# Nanobody loops on a Zn-ribbon OB-fold protein

The most distinctive residue of this site is a tyrosine on one of the target's strands, which the starting nanobody reaches from both its first and its third binding loop. Around it lie leucines, a valine, an arginine and a loop carrying prolines and a phenylalanine.

The target is a Zn-ribbon domain-containing OB-fold protein from an unclassified Streptomyces. The structures here are predicted, and "better" or "worse" reflects interface scores calculated from them, not a measurement.

Target sequence: MTEALASGTDHPTDWEPRDGGWWLLASRCERCANRAYPAADHCHRCGAEGPLPRVPIAASGRVYTHTRVHAAPAEFPTPYTLAYVDLDDGPRVLGRLAEEPPTAGIGDRVRAVPRVVGRTAQGEPLHAPYFIRQEV

Starting nanobody: QVQLVESGGGLVQAGGSLRLSCAASGSISSFESVGWYRQAPGKERELVAAIYIFIGATYYADSVKGRFTISRDNAKNTVYLQMNSLKPEDTAVYYCAAKSLLSNRIYWGQGTQVTVSS

Predicted starting complex, target first:
Amino acid sequence: MTEALASGTDHPTDWEPRDGGWWLLASRCERCANRAYPAADHCHRCGAEGPLPRVPIAASGRVYTHTRVHAAPAEFPTPYTLAYVDLDDGPRVLGRLAEEPPTAGIGDRVRAVPRVVGRTAQGEPLHAPYFIRQEV
Amino acid sequence: QVQLVESGGGLVQAGGSLRLSCAASGSISSFESVGWYRQAPGKERELVAAIYIFIGATYYADSVKGRFTISRDNAKNTVYLQMNSLKPEDTAVYYCAAKSLLSNRIYWGQGTQVTVSS
């Protein structure tokens, strides 16, 4: 039985393993250069429509702020910590801090990885960004 | 500021289906949760369905379980409510809502009317 077949190859299509880390597929607006993750069909900044080119960006940056969440549907464990992270090349991404309690604080460098957070009724994995503290 | 715009409401016969859409002017992945509330005349607004984005959870009110399905399309920045097997009791104004932990606010749409006739 290989866990790699079920879990190790199970990553979302908008994440790409590269150079020992992860890269996100963001959209980039050709009119104003705004980047968005998840990738969007229109620009949130200037309103440009149509398919926006997808660009890979390195999934690392600095914690902008974070909040512990104590309330969730009763079946789900709390607390957990959400963080807004400013990726080096943009954009700002919301995700979970990997450690409970968190060791990463405002201004700390983090990298993002995709983690399974749940499953659909059909058993398909649902992913969210998790932020892992970097020492340098 | 974030704007939420609902569409897809209307008049439908009992047993029919409707699909509501909620388009956001900012990224829905900036919110801790997004969902649908409804308010019938003379009643309080009630939560119908929600997606809790970062814990992979969905919520459905008991009265709609098995009939309604909430989903989202990140590329279109849109949340959907598929409503099947509609009953006259589902008649209400349906509101899209998104909860931001950054601003500590709930953002509301203007609502869309759903009317289910016998």
């Amino acid at each position: 039985m290989t866990e790699a077949l079920a879990s190790g190859t199970d990553h979302p299509t908008d994440w790409e393993p590269r150079d020992g880390g992860w890269w996100l597929l963001a959209s980039r607006c050709e009119r104003c250069a705004n980047r968005a993750y998840p990738a969007a069909d229109h620009c949130h900044r200037c309103g440009a429509e149509g398919p926006l080119p997808r660009v890979p960006i390195a999934a690392s940056g600095r914690v902008y702020t974070h909040t512990r969440v104590h309330a969730a549907p009763a079946e789900f464990p709390t607390p957990y910590t959400l963080a807004y992270v400013d990726l080096d090349d943009g954009p700002r991404v919301l995700g979970r801090l990997a450690e409970e309690p968190p060791t990463a604080g405002i201004g700390d460098r983090v990298r993002a990885v995709p983690r399974v957070v749940g499953r659909t009724a059909q058993g398909e994995p649902l992913h969210a960004p998790y932020f892992i503290r970097q020492e340098v | 500021q974030v704007q939420l715009v609902e569409s897809g409401g209307g008049l439908v016969q009992a047993g029919g289906s409707l699909r509501l859409s909620c388009a956001a002017s900012g990224s829905i992945s900036s919110f801790e949760s997004v969902g649908w509330y409804r308010q019938a005349p003379g009643k309080e607004r009630e939560l119908v369905a929600a997606i809790y984005i970062f814990i992979g959870a969905t919520y459905y009110a008991d009265s709609v379980k098995g009939r309604f399905t909430i989903s989202r399309d990140n590329a279109k920045n849109t949340v959907y409510l598929q409503m099947n097997s509609l009953k006259p009791e589902d008649t209400a104004v349906y509101y899209c809502a998104a909860k931001s932990l950054l601003s500590n606010r709930i953002y509301w749409g203007q609502g869309t009317q759903v009317t289910v006739s016998s």

Numbers run sequentially along each chain, so they are not a standard antibody scheme.

## The starting interface

The tyrosine is the target's Y84. In the starting model, the binder's S30 (CDR1) and L102 (CDR3) each form a hydrogen bond to it through their backbones, and L102 also packs against it. In CDR2, F54 lies against the target's L82, L94, G95, R96 and P129, and its backbone bonds to R96. Its neighbor I55 rests on F76 and Y80, A57 touches F76, and Y52 meets P73. E32 (CDR1) and L101 (CDR3) both contact L82, S29 touches P38, and the framework residue K76 forms a salt bridge with the target's D41.

This design was the first template. A variant replaced it only if it was predicted to be better.

## CDR1 and CDR2 across the strands

The first variant combined S27L + E32I + F54D + I55S. It was strongly disfavored by the calculation, and the template stayed. The model no longer gave a reliable placement, so no new contacts can be read. Before the change, F54 and I55 covered the target's L82, L94, F76 and Y80. Small polar or charged side chains probably suit those greasy neighbors poorly, though the mutations at 27 and 32 may share the blame.

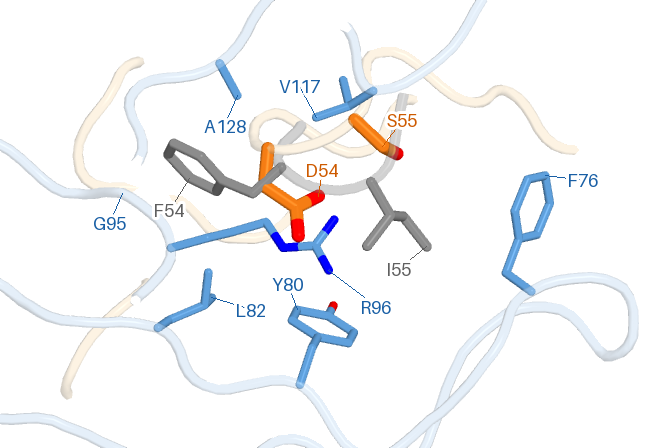
Close-up of F54D and I55S laid onto the earlier design's pose, with the old side chains in gray, the new ones in orange and target residues including F76, Y80, L82 and R96 in blue. These views use one predicted model apiece and draw its polar contacts as dashes; the text counts only contacts that most of the models share.

Next came S30N + E32S + Y52F + L101F. This variant ranked far worse in the calculation, so the template was kept. Again the binder had no dependable position. The template had used E32 and L101 against the target's L82, Y52 against P73, and the backbone of S30 to bond Y84. One possibility is that the bulkier F101 crowded L82, but nothing here separates its effect from the others.

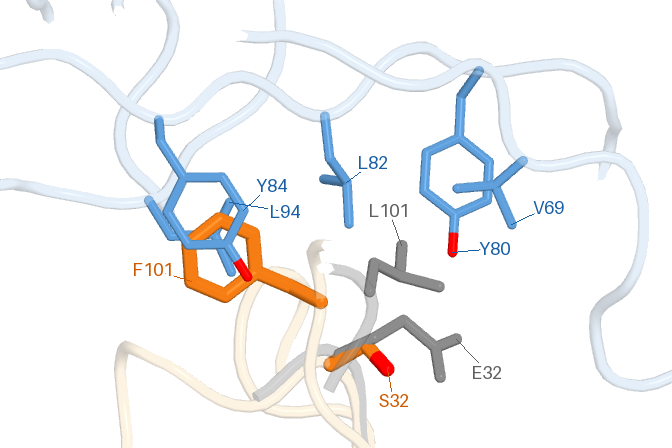
Close-up of L101F and E32S laid onto the earlier design's pose, near the target's V69, Y80, L82, Y84 and L94.

## The end of CDR2

A57Y was tested alone. It was predicted to impair binding, and the template did not change. A57 had touched the target's F76; Y57 instead met P73 and E75, with a hydrogen bond to E75. CDR3 also gained contacts with T67 and L94. Against that, S29 left P38, E32 left L82, and F54's backbone lost its bond to R96. The larger side chain probably made its new contacts at the expense of the older ones.

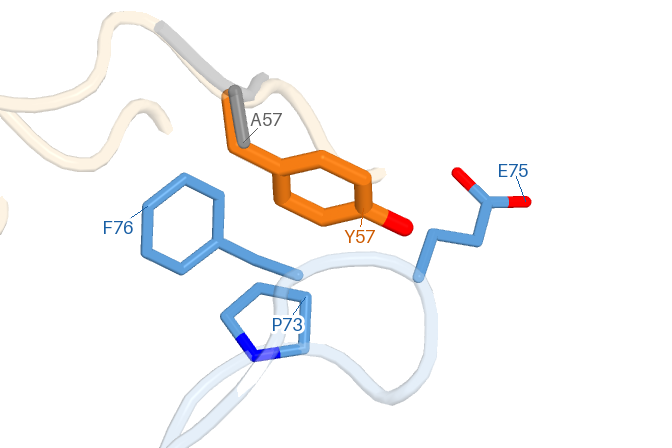
Close-up of A57Y beside the target's P73, E75 and F76.

## CDR3 away from the surface

The following variant carried N104D. It was predicted to be harmless, ranking about level with the template, which was retained. Neither N104 nor D104 held a steady contact with the target, so the added negative charge probably had little to act on. Some contacts elsewhere did differ: Y52 gained the target's A71 and A72 and F54 gained V117, while F54's backbone bond to R96 and the contacts of S29 and E32 disappeared.

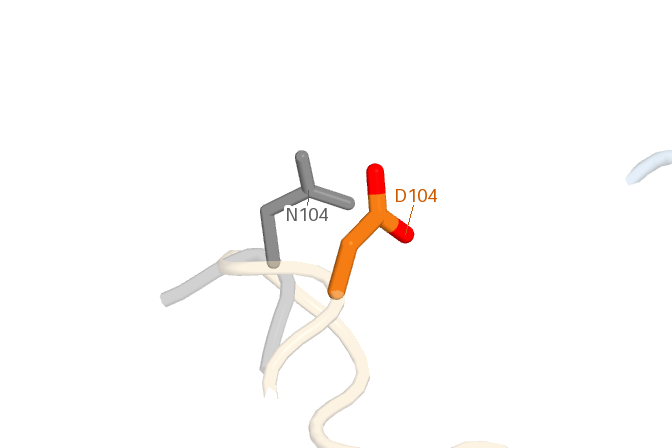
Close-up of N104D, where no target residue is near enough to be drawn.

I106L exchanged one greasy side chain for another of the same size. The modelled interface deteriorated severely, and the template remained in place. I106 had made no steady contact with the target, yet the variant lost its trustworthy pose. The contacts do not explain this result.

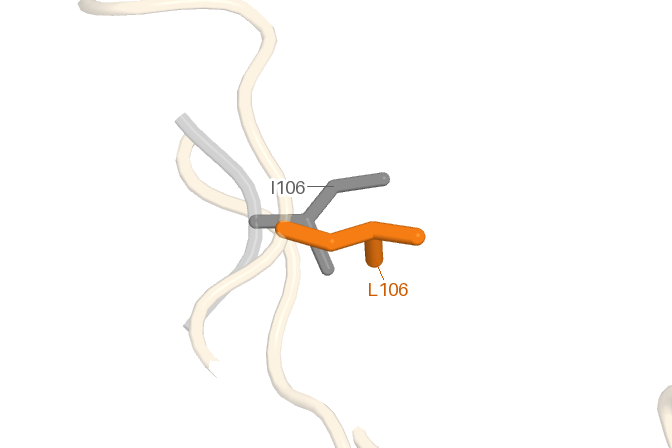
Close-up of I106L, with no target residue near enough to be drawn.

## CDR2 against F76 and Y80

A57G returned to the end of CDR2, this time removing the side chain. It was predicted to be very harmful, and the template was left unchanged. Glycine has no methyl group to rest on the target's F76, which may be part of the reason. Such a small loss hardly accounts for the binder losing its defined placement altogether.

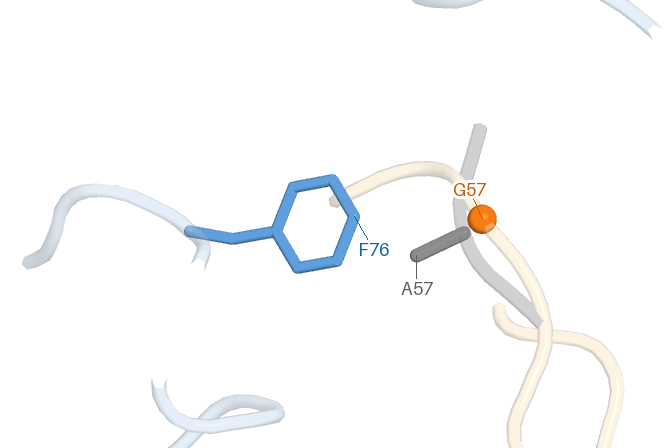
Close-up of A57G laid onto the earlier design's pose, next to the target's F76.

In I55L, the side chain kept its size but changed its branching. The calculation disfavored it, and the template stood. L55 still packed against the target's F76 and Y80, and L101 even gained T67, while F54 lost P129. With the main partners unchanged, the difference probably lies in how the side chain's shape fits between them.

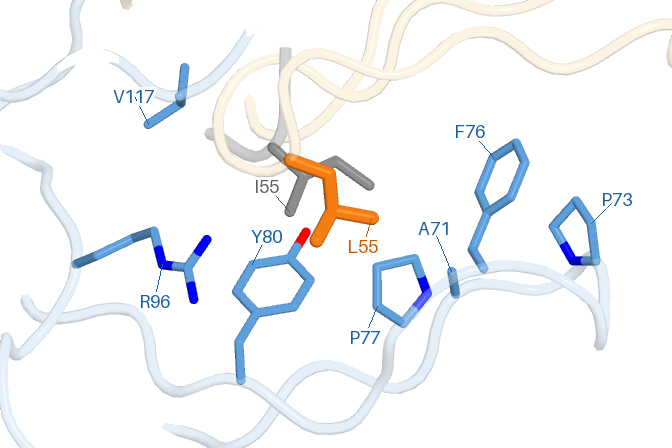
Close-up of I55L among the target's F76, Y80, R96, V117 and nearby loop residues.

I55V kept the branching but shortened the side chain. This variant also ranked worse in the calculation and was not carried forward. V55 still reached the target's Y80 but no longer F76. The missing carbon is a likely reason, since valine is the smaller residue.

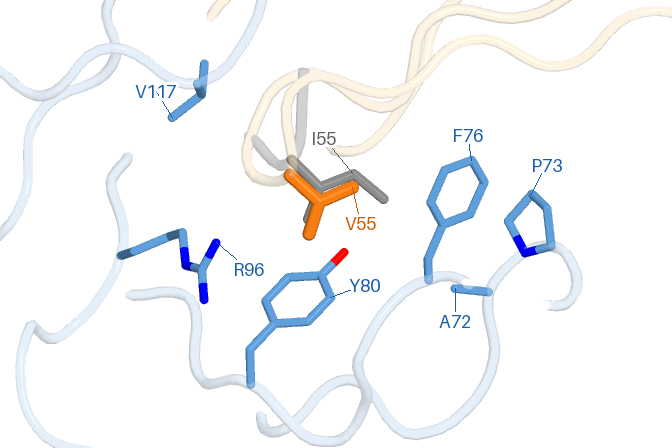
Close-up of I55V near the target's A72, P73, F76, Y80, R96 and V117.

## CDR3 beside Y84

L102I was the next single mutation. It was predicted to impair binding greatly, so the template persisted. L102 had packed on the target's Y84 and bonded to it through its backbone; with I102, no reliable arrangement emerged. Leucine and isoleucine are equally large and greasy, so the difference may be one of shape, in this setting at least.

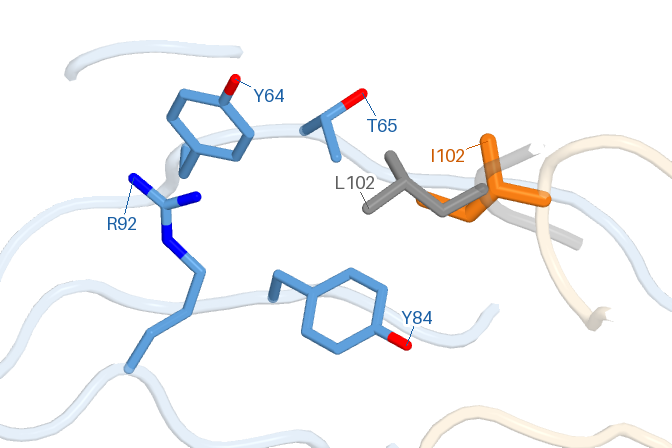
Close-up of L102I near the target's Y64, T65, Y84 and R92.

## Several loops together

One variant joined G26A + G56Q + A57T + S100Q. Its modelled interface deteriorated sharply, and the template held. Only A57 had a firm contact here, with the target's F76; G26, G56 and S100 merely skimmed the surface. Adding bulk at all four positions may have disturbed a close approach, but the variant cannot show which mutation mattered.

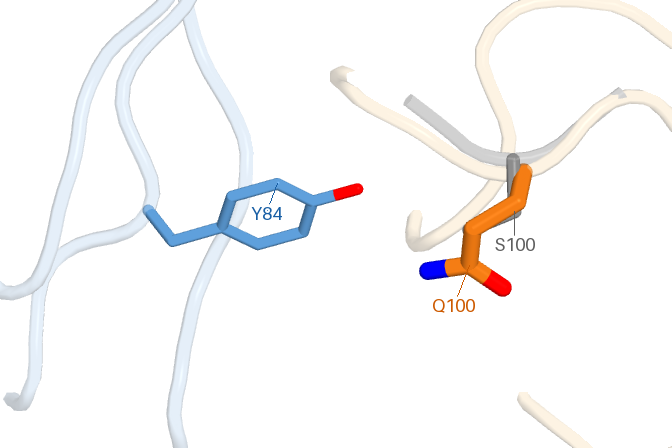
Close-up of S100Q laid onto the earlier design's pose, near the target's Y84.

S27G + F54I + G56Y + L102W altered all three binding loops. The combination was heavily disfavored by the calculation, and the template was not replaced. It removed the aromatic ring that had covered the target's L82 and L94, and put large rings at 56 and 102. Those changes in size may have clashed with the existing fit, although no settled pose remained to test the idea.

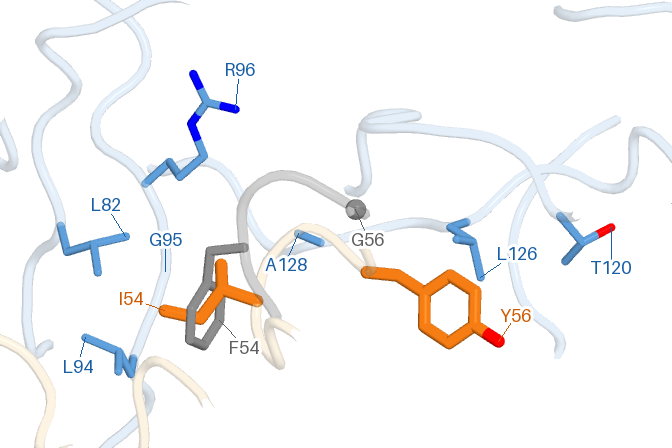
Close-up of F54I and G56Y laid onto the earlier design's pose, near target residues including L82, L94, R96 and L126.

F54W + I55M + G56R + L101H followed. It ranked far worse in the calculation, leaving the template as it was. F54 and I55 had filled the greasy ground from the target's L82 to F76, and L101 had touched L82. The polar H101 probably suits L82 less well than leucine did, but the failure to find a stable position belongs to the whole set.

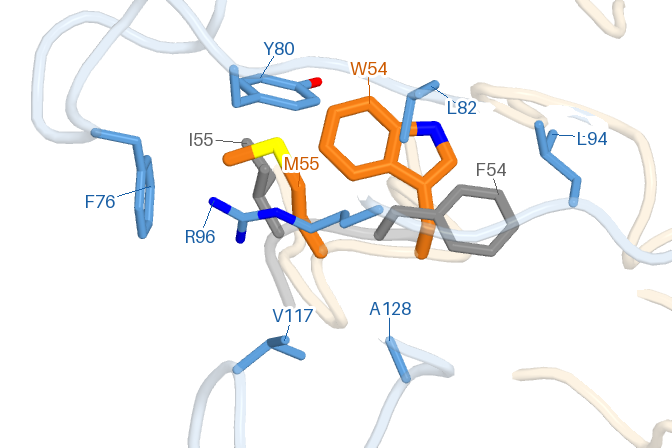
Close-up of F54W and I55M laid onto the earlier design's pose, near target residues including F76, Y80, L82 and L94.

S29Q + S30N + L101A + L102I changed neighboring pairs in CDR1 and CDR3. The modelled interface improved, and this variant became the new template. Q29 kept the target's P38, and A101 still touched L82 despite its smaller size. I102 now packed on T65, H66, T67 and Y84. S27 gained P38, E32 gained V69, and the framework residue R72 gained L126. The backbone bonds from positions 30 and 102 to Y84 were gone, and N30 made only slight contact. The wider greasy contact of I102 may have helped, yet L102I alone had failed, so the gain belongs to the combination.

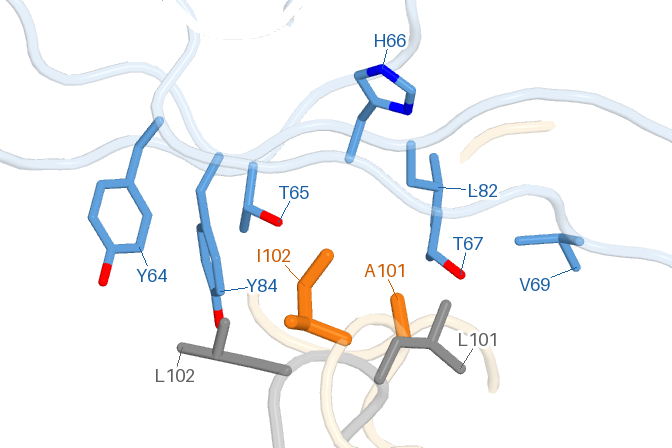
Close-up of L102I and L101A near target residues including T65, H66, T67, L82 and Y84.

Built on that new template, Q29F + N30R + I55G + I102Y came next. It was predicted to be very harmful, and the template was kept. I55 had still been resting on the target's F76 and Y80, and glycine offers no side chain to replace it. That loss may have weighed heavily, but with the binder no longer firmly placed, F29, R30 and Y102 cannot be judged separately.

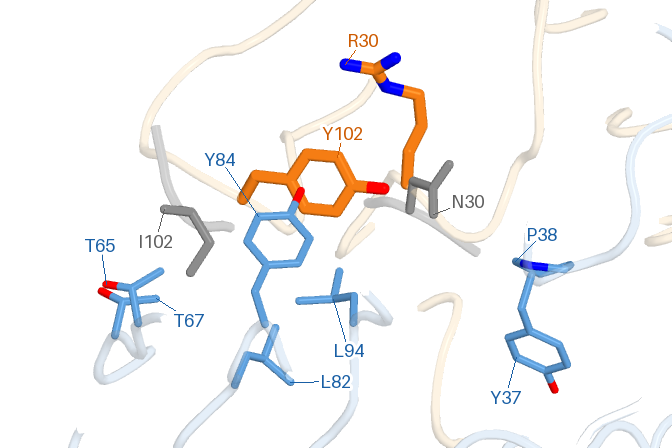
Close-up of I102Y and N30R laid onto the earlier design's pose, near target residues including P38, T65, T67 and Y84.

## Position 102 and the strand around Y84

I102F was made alone. It was predicted to improve binding, and it became the template. F102 kept the target's T65, H66, T67 and Y84 and added A83, while A101 lost its firm contact with L82. Here a single mutation isolates the effect: a flat aromatic ring probably covers this stretch of strand more fully than isoleucine.

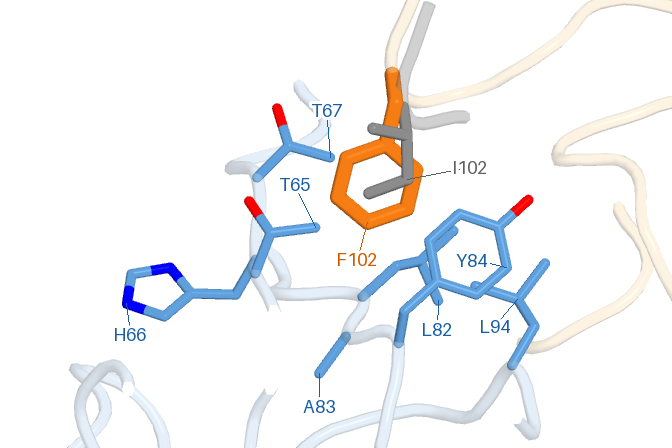
Close-up of I102F among target residues including T65, H66, T67, A83 and Y84.

## CDR2 and CDR3 around L94

Q29F + N30A + I55L + A101L was then tried on the updated template. The calculation disfavored it strongly, and the template stayed. The binder shifted to a different pose, in which positions 29, 30 and 55 had no steady contact. L101 gained the target's L94, but S27 lost P38, E32 lost V69 and Y52 lost A72. The bulk added at 101 may have helped push the loops away, though the other mutations could have done so too.

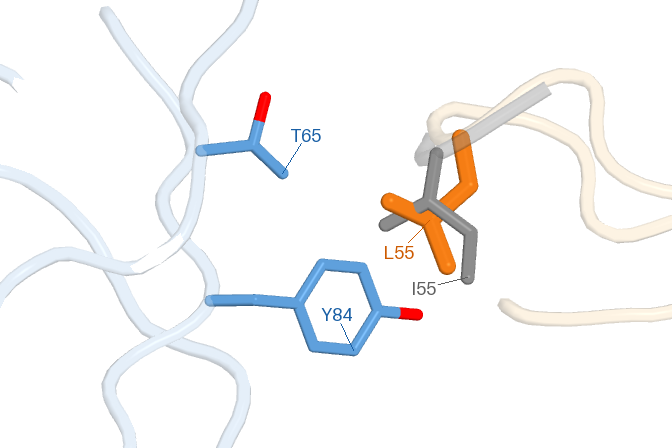
Close-up of I55L, with the old binder laid onto the new pose, near the target's T65 and Y84.

F54L tested the center of CDR2 alone. It ranked worse in the calculation, and the template survived. F54 had packed on the target's L82, L94, G95 and A128; L54 kept only the two leucines. E32 also lost V69, and Y52 lost A72. Leucine is greasy but lacks the broad ring, which probably explains the reduced coverage.

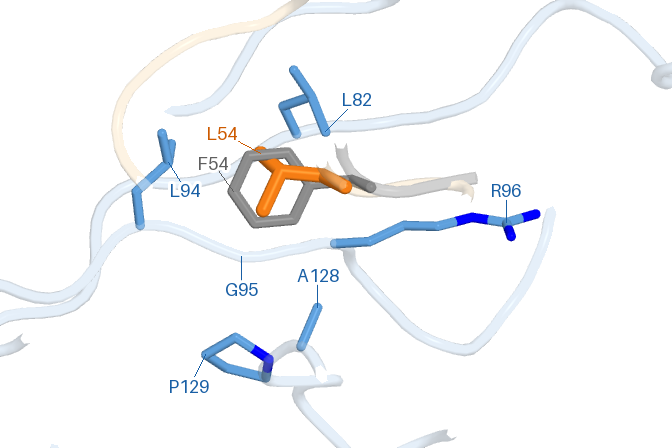
Close-up of F54L near the target's L82, L94, G95, R96, A128 and P129.

Y52H + F54L + G56I + F102N changed CDR2 and CDR3 together. The modelled interface deteriorated badly, and the template was again retained. Y52 had been packing on the target's A71, A72 and P73, G56 had shared a backbone-to-backbone hydrogen bond with V117, and F102 had covered the strand around Y84. Replacing F102 with a small polar asparagine probably gave up much of that cover, but the variant does not isolate it.

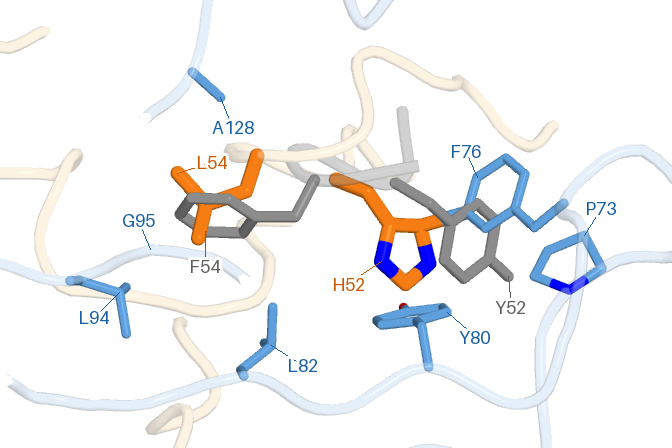
Close-up of F54L and Y52H near target residues including P73, F76, L82, L94 and A128.

## The final design

The best design overall was the template carrying S29Q + S30N + L101A + L102F relative to the start. It ranked far better than the starting nanobody in the calculation, with a confidently modelled interface. Whether it binds in reality is unknown.

Final nanobody: QVQLVESGGGLVQAGGSLRLSCAASGSIQNFESVGWYRQAPGKERELVAAIYIFIGATYYADSVKGRFTISRDNAKNTVYLQMNSLKPEDTAVYYCAAKSAFSNRIYWGQGTQVTVSS

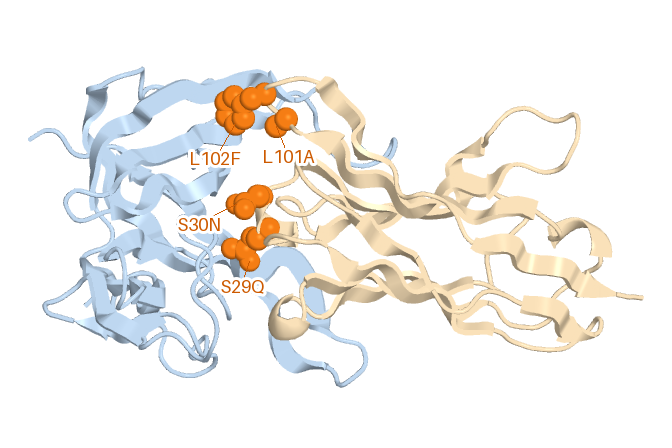
The whole final complex, with the target in pale blue, the binder in pale orange and the side chains that differ from the start as orange spheres.

## What this target wants from a binder

The predictions favor a broad greasy contact centered on CDR2 and the tip of CDR3. At 54 they favor phenylalanine, whose ring covers the target's L82, L94, G95 and A128. Leucine alone was worse there; aspartate, isoleucine and tryptophan appeared only in failed combinations.

At 55 they favor isoleucine, set between F76 and Y80. Both leucine and valine were worse on their own, so greasiness is not enough: length and branching seem to matter too. At 57, alanine is favored over both glycine and tyrosine, which suggests a small side chain, but not a missing one.

Position 102 should carry a large, flat, greasy side chain against T65, H66, T67, A83 and Y84. Phenylalanine beat isoleucine directly once positions 29, 30 and 101 had changed. Isoleucine had failed in the original setting, so this position depends on its surroundings. Tryptophan, tyrosine and asparagine were never tested there alone.

The support is less certain. Glutamine at 29, asparagine at 30 and alanine at 101 arrived together, so their separate worth is unknown. Y52 against A71, A72 and P73, E32 against V69, and G56 with its backbone bond to V117 are sensible to keep, since every variant that changed them failed, though always in company. I106 also deserves caution despite making no steady contact, whereas N104 tolerated aspartate.

What to avoid, on these predictions, is trimming or reshaping I55, shrinking F54, or enlarging A57. Changing several contact positions at once also carries a high risk: most such combinations lost their predicted pose, and their failures rarely show which mutation was to blame.